The starting design is a 78-residue helical minibinder that rests its second and third helices against a bacterial phage-related protein.

Target sequence: MSYELEYFHPRIQKEIADWPKTIRMDYARLVELLLEFGADLKMPHSKAMGDGLFELRAKGKEGIGRAFFCFMKGKRIVILHTFIKKTQTTPQRELDKARQRMKEVINAKE

Starting binder sequence: SELFREMGRIGREILKMSRKFRKLAIPLFFIAYLFALEAAKTGDEEKRRYYEERARRMVAALKRLMAESEEAARRAKQ

Computed backbone of the complex, before any changes:
Amino acid sequence: MSYELEYFHPRIQKEIADWPKTIRMDYARLVELLLEFGADLKMPHSKAMGDGLFELRAKGKEGIGRAFFCFMKGKRIVILHTFIKKTQTTPQRELDKARQRMKEVINAKE
Amino acid sequence: SELFREMGRIGREILKMSRKFRKLAIPLFFIAYLFALEAAKTGDEEKRRYYEERARRMVAALKRLMAESEEAARRAKQ
């Protein structure tokens, strides 16, 4: 693996652990690919959201788990925010939270 | 369940790491754990082998990180 993985907060890991099985297992698969390929990972595995924000979409029977992430200096990947929704649309509130956290991580001079 | 015993040993070693190395190890251990747990719970032999393989690849990455952590600890004591 050439990339390092971080979470904005440990609570995110606990949230993912409580996801329905099919969704969390697809998340694990996508993260493994992300760690191997980094920025070369493309649709349908990763979606660019603009301004350096990206989204993993873990699909399962119960809905779609979304994991927003960004790349940091030194081949680091930070998982910023996660949520589950059955629809394809991303509520603006979730996007805003992910972008706020991305700013915090970048401004911390990581 | 050789995989789970190995992961138990790794988990205990992670607790001994410096804060810096723990922050790198815990996310990888989490992913390995998700794969290992599902391998143990699935009734599908093909899925079991697949998830075990994924877990072991993550364990290999953890072992490399553990080796780096041990090296760093030795240098700090010199």

Helix 2 makes most of the contacts, running from the target's N-terminal strand across a helical surface to target K21 and M25. Helix 3 lies alongside, touching target M1 and M25 and forming salt bridges with target E32. All structures and outcomes described here are model-based predictions, untested by experiment. Changes always refer to binder residues, and each candidate is compared with its parent, the best design up to that point.

## Candidate 1: F30→L/M58→R

Binder F30 rests against target Q13, I16 and A17, and binder M58 against target M1. F30→L/M58→R is likely a major setback. No reliable bound arrangement emerges. Losing an aromatic ring and charging a nonpolar contact could each be costly, but the pair does not separate them.

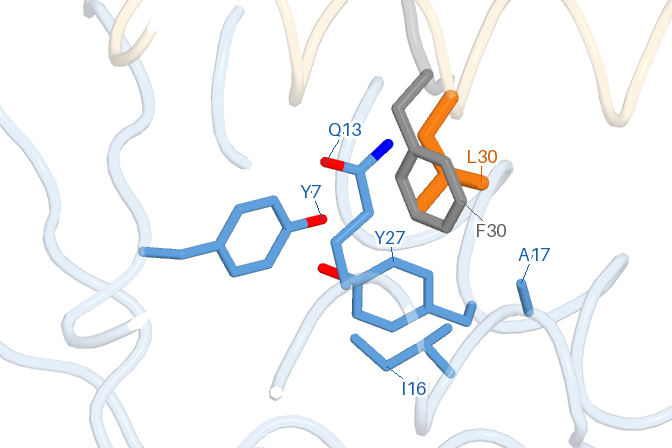
F30→L near target Q13, I16 and A17, with the old side chain in gray, the new one in orange and target residues in blue. Here and below, any dashes link polar atoms that lie close in one sampled model; the description keeps to bonds found in a majority of the models.

## Candidate 2: P27→L

Binder P27, in helix 2, sits against L5 and Y7 of the target strand. The complex bearing P27→L is likely far looser than the parent's. The binder can no longer be placed with confidence. Although leucine is also nonpolar, proline's compact ring may fit the strand in a way that larger side chains cannot.

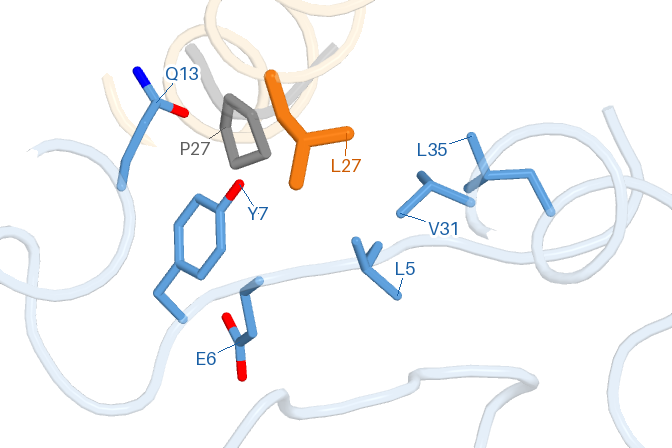
P27→L beside target L5, E6 and Y7.

## Candidate 3: I26→K/E38→D

Binder I26 only grazes target Q13, whereas binder E38 lies against target K21 and M25 and forms a salt bridge with the lysine. The predicted consequence of I26→K/E38→D is greatly weakened binding. The docking becomes uncertain. Aspartate keeps the charge but may lack the reach, and the added lysine may also contribute.

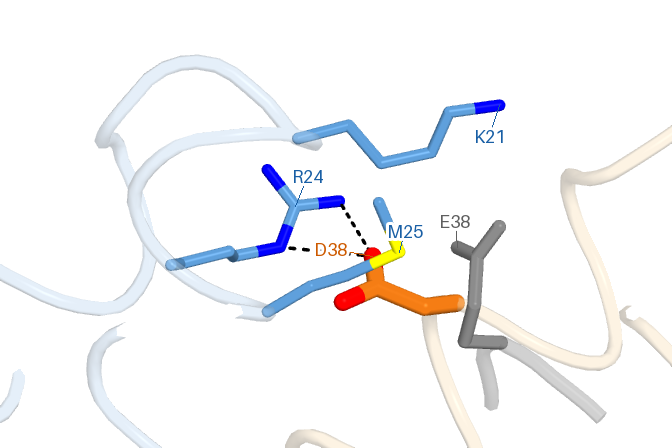
E38→D near target K21, R24 and M25.

## Candidate 4: R54→P/R57→L

Binder R54 and R57, in helix 3, both form salt bridges with target E32. R54→P/R57→L is likely a large step backward. No dependable pose results, plausibly because both partners of E32 are gone and a proline in mid-helix interrupts backbone hydrogen bonding.

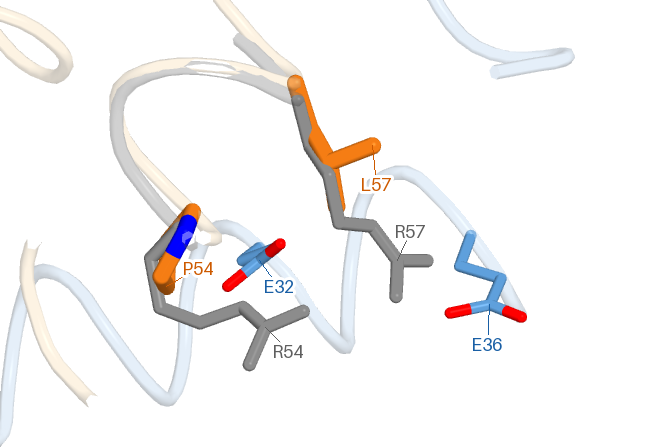
R54→P/R57→L laid onto the parent's pose, near target E32 and E36.

## Candidate 5: F30→Y/L37→V

Binder F30 covers target Q13, I16 and A17, while binder L37 has no stable contact with the target. With F30→Y/L37→V, the complex is likely looser than the parent's. Y30 retains only Q13, and V37 makes no steady contact either. The lost packing suggests the tyrosine is responsible, though valine also favors helices less than leucine does.

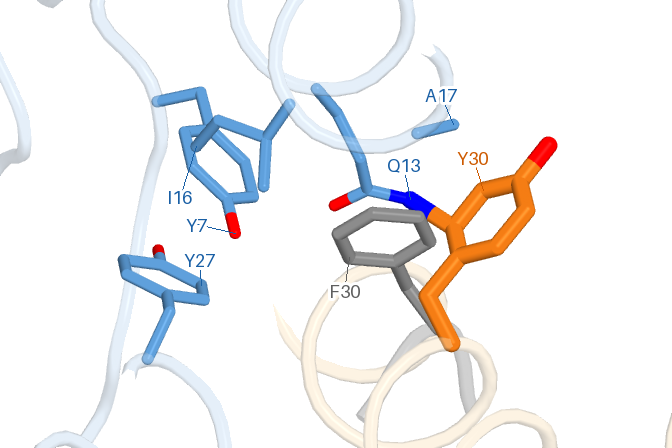
F30→Y among target Y7, Q13, I16 and A17.

## Candidate 6: F30→Y

Here F30→Y stands alone, adding a hydroxyl to the ring that meets target Q13, I16 and A17. The expected consequence is weakened binding. Y30 touches Q13 and A17 but loses I16. Elsewhere, binder L34 leaves target A28, binder L24 reaches target E6, and binder E68 approaches the like-charged target E4. Tyrosine is thus unfavorable by itself, perhaps because accommodating its polar tip shifts the binder.

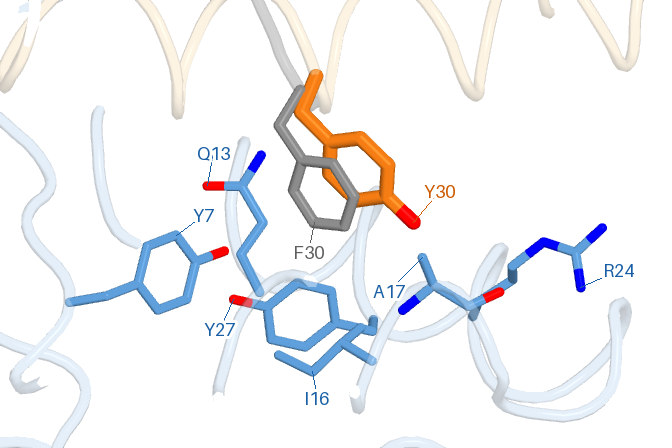
F30→Y with target Q13, I16, A17, R24 and Y27.

## Candidate 7: P27→Y

P27→Y places a large aromatic group where the proline meets target L5 and Y7. It is likely a setback. The tyrosine keeps both contacts and adds target E6 and Q13, but binder M58 and A61 lose target M1. Its bulk may lever helix 3 away, offsetting the local gain.

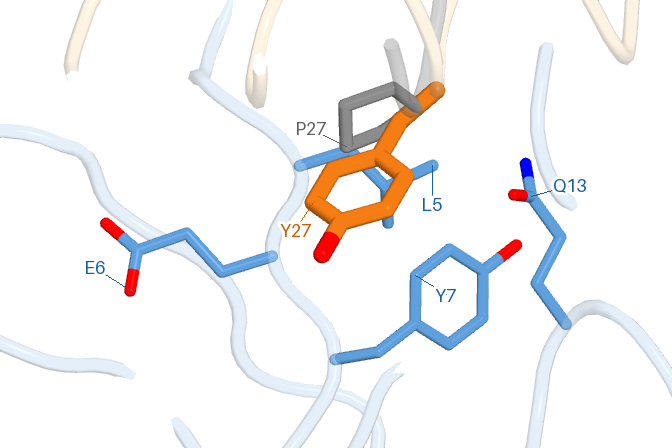
P27→Y against target L5, E6, Y7 and Q13.

## Candidate 8: R54→E/A61→M

Binder R54 pairs with target E32, and binder A61 touches target M1. The complex with R54→E/A61→M is likely much looser than the parent's. Its geometry is unresolved. Turning a salt bridge into a repulsion between acids is a plausible cause, although the larger residue at 61 cannot be excluded.

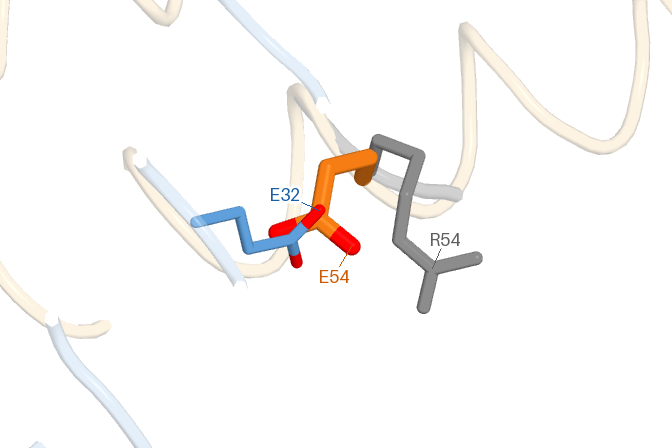
R54→E superimposed on the parent's pose, beside target E32.

## Candidate 9: L24→R

Binder L24, in helix 2, leans on E4 of the target strand. The predicted consequence of L24→R is strengthened binding. Arginine preserves the packing and adds a salt bridge to E4, so a long, positive side chain appears to suit this acidic neighbor better than a purely nonpolar one. This candidate becomes the parent.

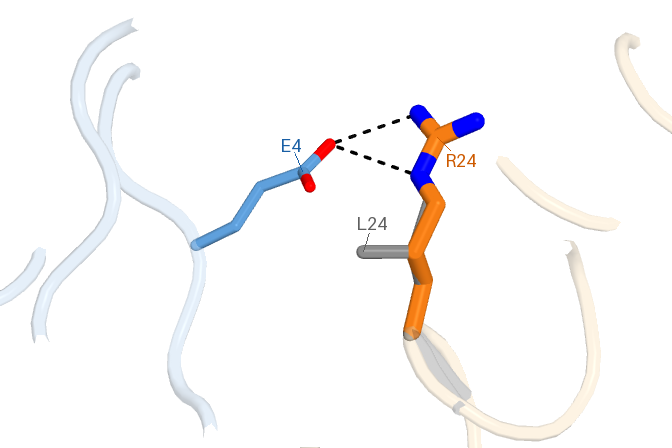
L24→R next to target E4.

## Candidate 10: F30→T

F30→T puts a small polar residue in place of the ring spanning target Q13, I16 and A17. It is likely a severe setback. Threonine touches Q13 and hydrogen-bonds to it, but reaches neither I16 nor A17. The hydrogen bond apparently cannot repay the loss of buried nonpolar surface.

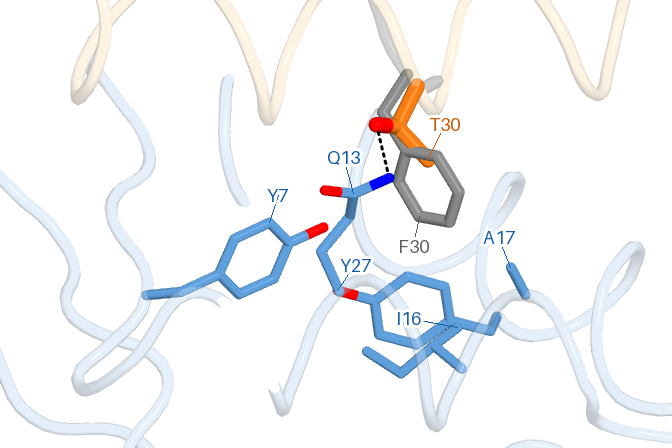
F30→T near target Q13, I16 and A17.

## Candidate 11: F30→Y/F35→M

Binder F30 contacts target Q13, I16 and A17, and binder F35 lies on target M25 and A28. The complex carrying F30→Y/F35→M is likely far looser than the parent's. No convincing binding mode remains. Flexible methionine may compound the tyrosine penalty seen earlier, but F35→M is not examined alone.

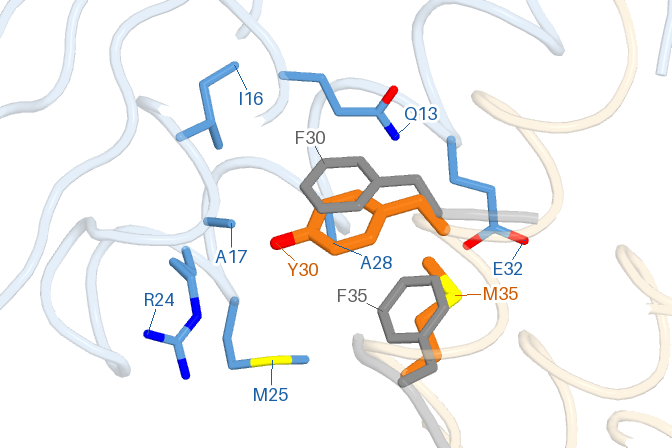
F30→Y/F35→M with target Q13, I16, A17, M25 and A28.

## Candidate 12: F30→L

F30→L, now on its own, sets a smaller hydrophobic residue where the ring meets target Q13, I16 and A17. The computed consequence is weakened binding. Leucine holds only Q13, and further along the helix binder F35 gains target E32 while binder E38 stops packing against target K21. Hydrophobicity alone seems insufficient without phenylalanine's size and flat shape.

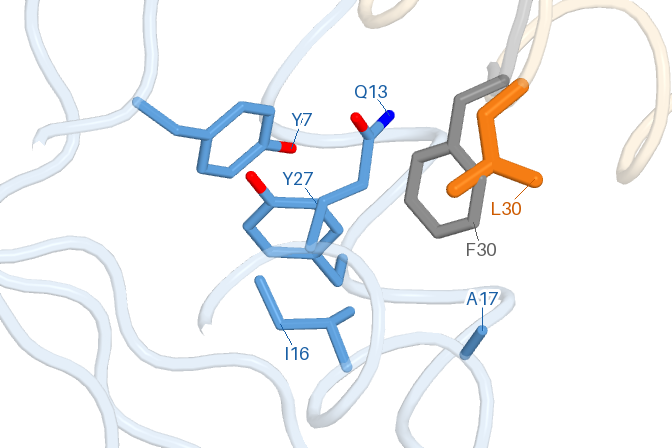
F30→L beside target Y7, Q13, I16 and A17.

## Candidate 13: M58→F

Binder M58, in helix 3, touches only target M1. M58→F is likely an improvement. The ring keeps M1 and extends to target E32 and L35, probably filling the space against the target helix more completely than methionine does. The change is carried forward with L24→R.

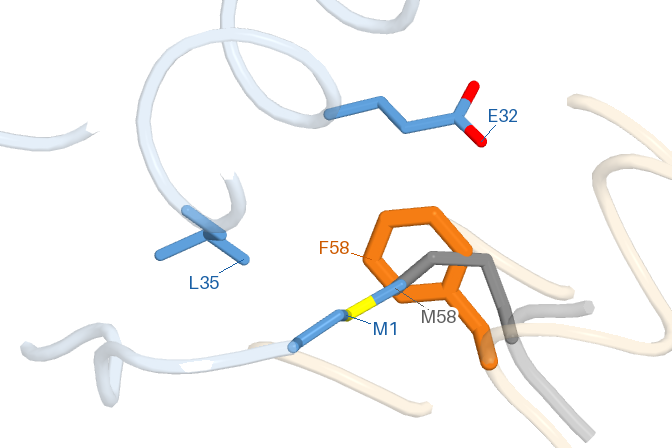
M58→F among target M1, E32 and L35.

## Candidate 14: F58→R

Binder F58 now spans target M1, E32 and L35. With F58→R, the complex is likely looser than the parent's. Arginine retains only E32 and forms a salt bridge with it, while binder R57 loses its own bridge to that residue. Helix 2 contacts also shift, with binder I31 exchanging target Y27 and A28 for L5. The change seems to sacrifice nonpolar packing merely to swap one ion pair for another.

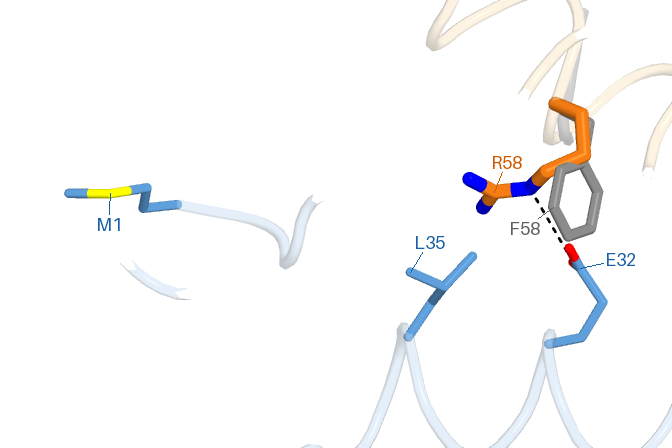
F58→R near target M1, E32 and L35.

## Candidate 15: E38→R

In the parent, binder E38 lies against target K21 and M25. The predicted consequence of E38→R is sharply weakened binding. No trustworthy pose is found. Repulsion is a reasonable inference, since target K21 and the nearby target R24 already make this region positive.

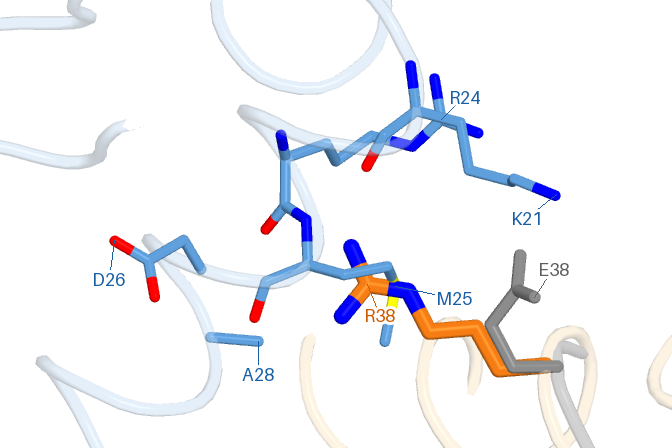
E38→R laid onto the parent's pose, near target K21, R24 and M25.

## Candidate 16: A61→R/K77→A

Binder A61 now just brushes target M1, and binder K77 has no lasting target contact. A61→R/K77→A is likely a wash. R61 hydrogen-bonds to the backbone of target Y3, but binder F58 loses target M1, and binder R57 loses a salt bridge that the parent makes with target E36. Gains and losses may cancel, and the parent is retained.

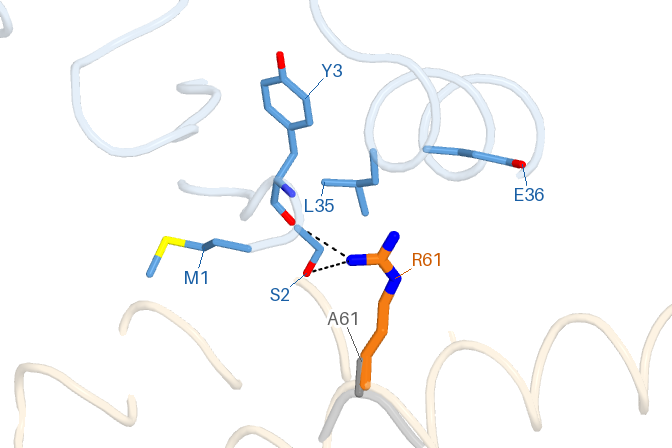
A61→R near target M1, Y3 and E36.

## Candidate 17: Y33→S/A61→R

Binder Y33 makes no consistent contact with the target, and binder A61 lightly touches target M1. The complex bearing Y33→S/A61→R is likely tighter than the parent's. R61 again bonds to the backbone of target Y3, and F58 again loses M1, but binder R57 keeps its bridge to target E36. Binder F30 gains target Y7, and binder I31 gains target L5. S33 has no steady contact, so any effect it has is presumably indirect. Neither change is isolated, and both are carried forward.

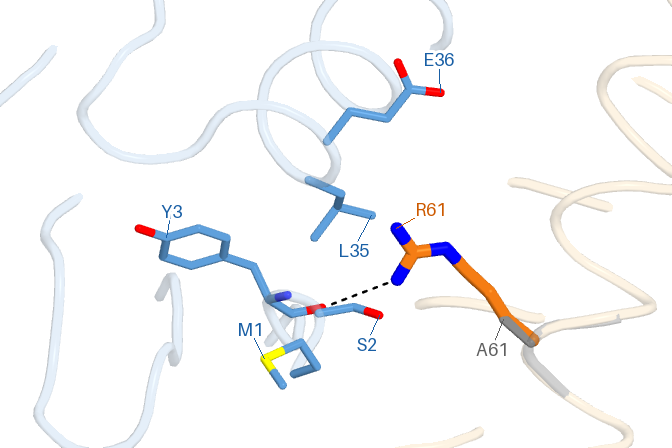
A61→R with target M1, S2, Y3, L35 and E36.

## What the predictions favor

The best design is candidate 17, which carries L24→R/Y33→S/M58→F/A61→R and is predicted to bind far better than the start.

Final binder sequence: SELFREMGRIGREILKMSRKFRKRAIPLFFIASLFALEAAKTGDEEKRRYYEERARRFVARLKRLMAESEEAARRAKQ

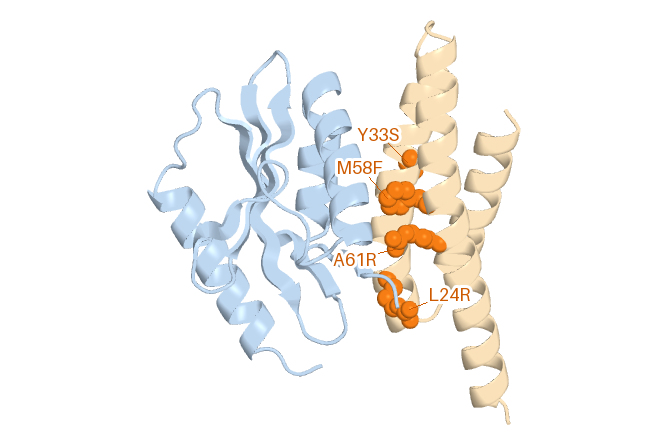
The final complex, with the target in pale blue, the binder in pale orange and side chains that differ from the start as orange spheres.

The predictions favor a closely fitted nonpolar core. On the binder, this means compact proline at 27 against target L5 and Y7, phenylalanine at 30 over target Y7, Q13, I16 and A17, and phenylalanine at 58 against target E32 and L35. Binder I31, F35 and Y51 complete the packing, although their individual contributions are not established.

Around this core, the favored charges complement the target's. Binder R24 meets target E4, binder E38 meets target K21, and binder R54 and R57 face the acidic patch of target E32 and E36. Binder R61 can reach the target backbone, but a predicted gain appears only in the candidate that also has S33.

The predictions disfavor leucine or tyrosine at 27, smaller or more polar residues at 30, and arginine at 38 or 58. Paired changes that shorten E38 or remove R54 also fare poorly. An added hydrogen bond or salt bridge is not expected to help when it comes at the cost of the aromatic packing at 30 or 58.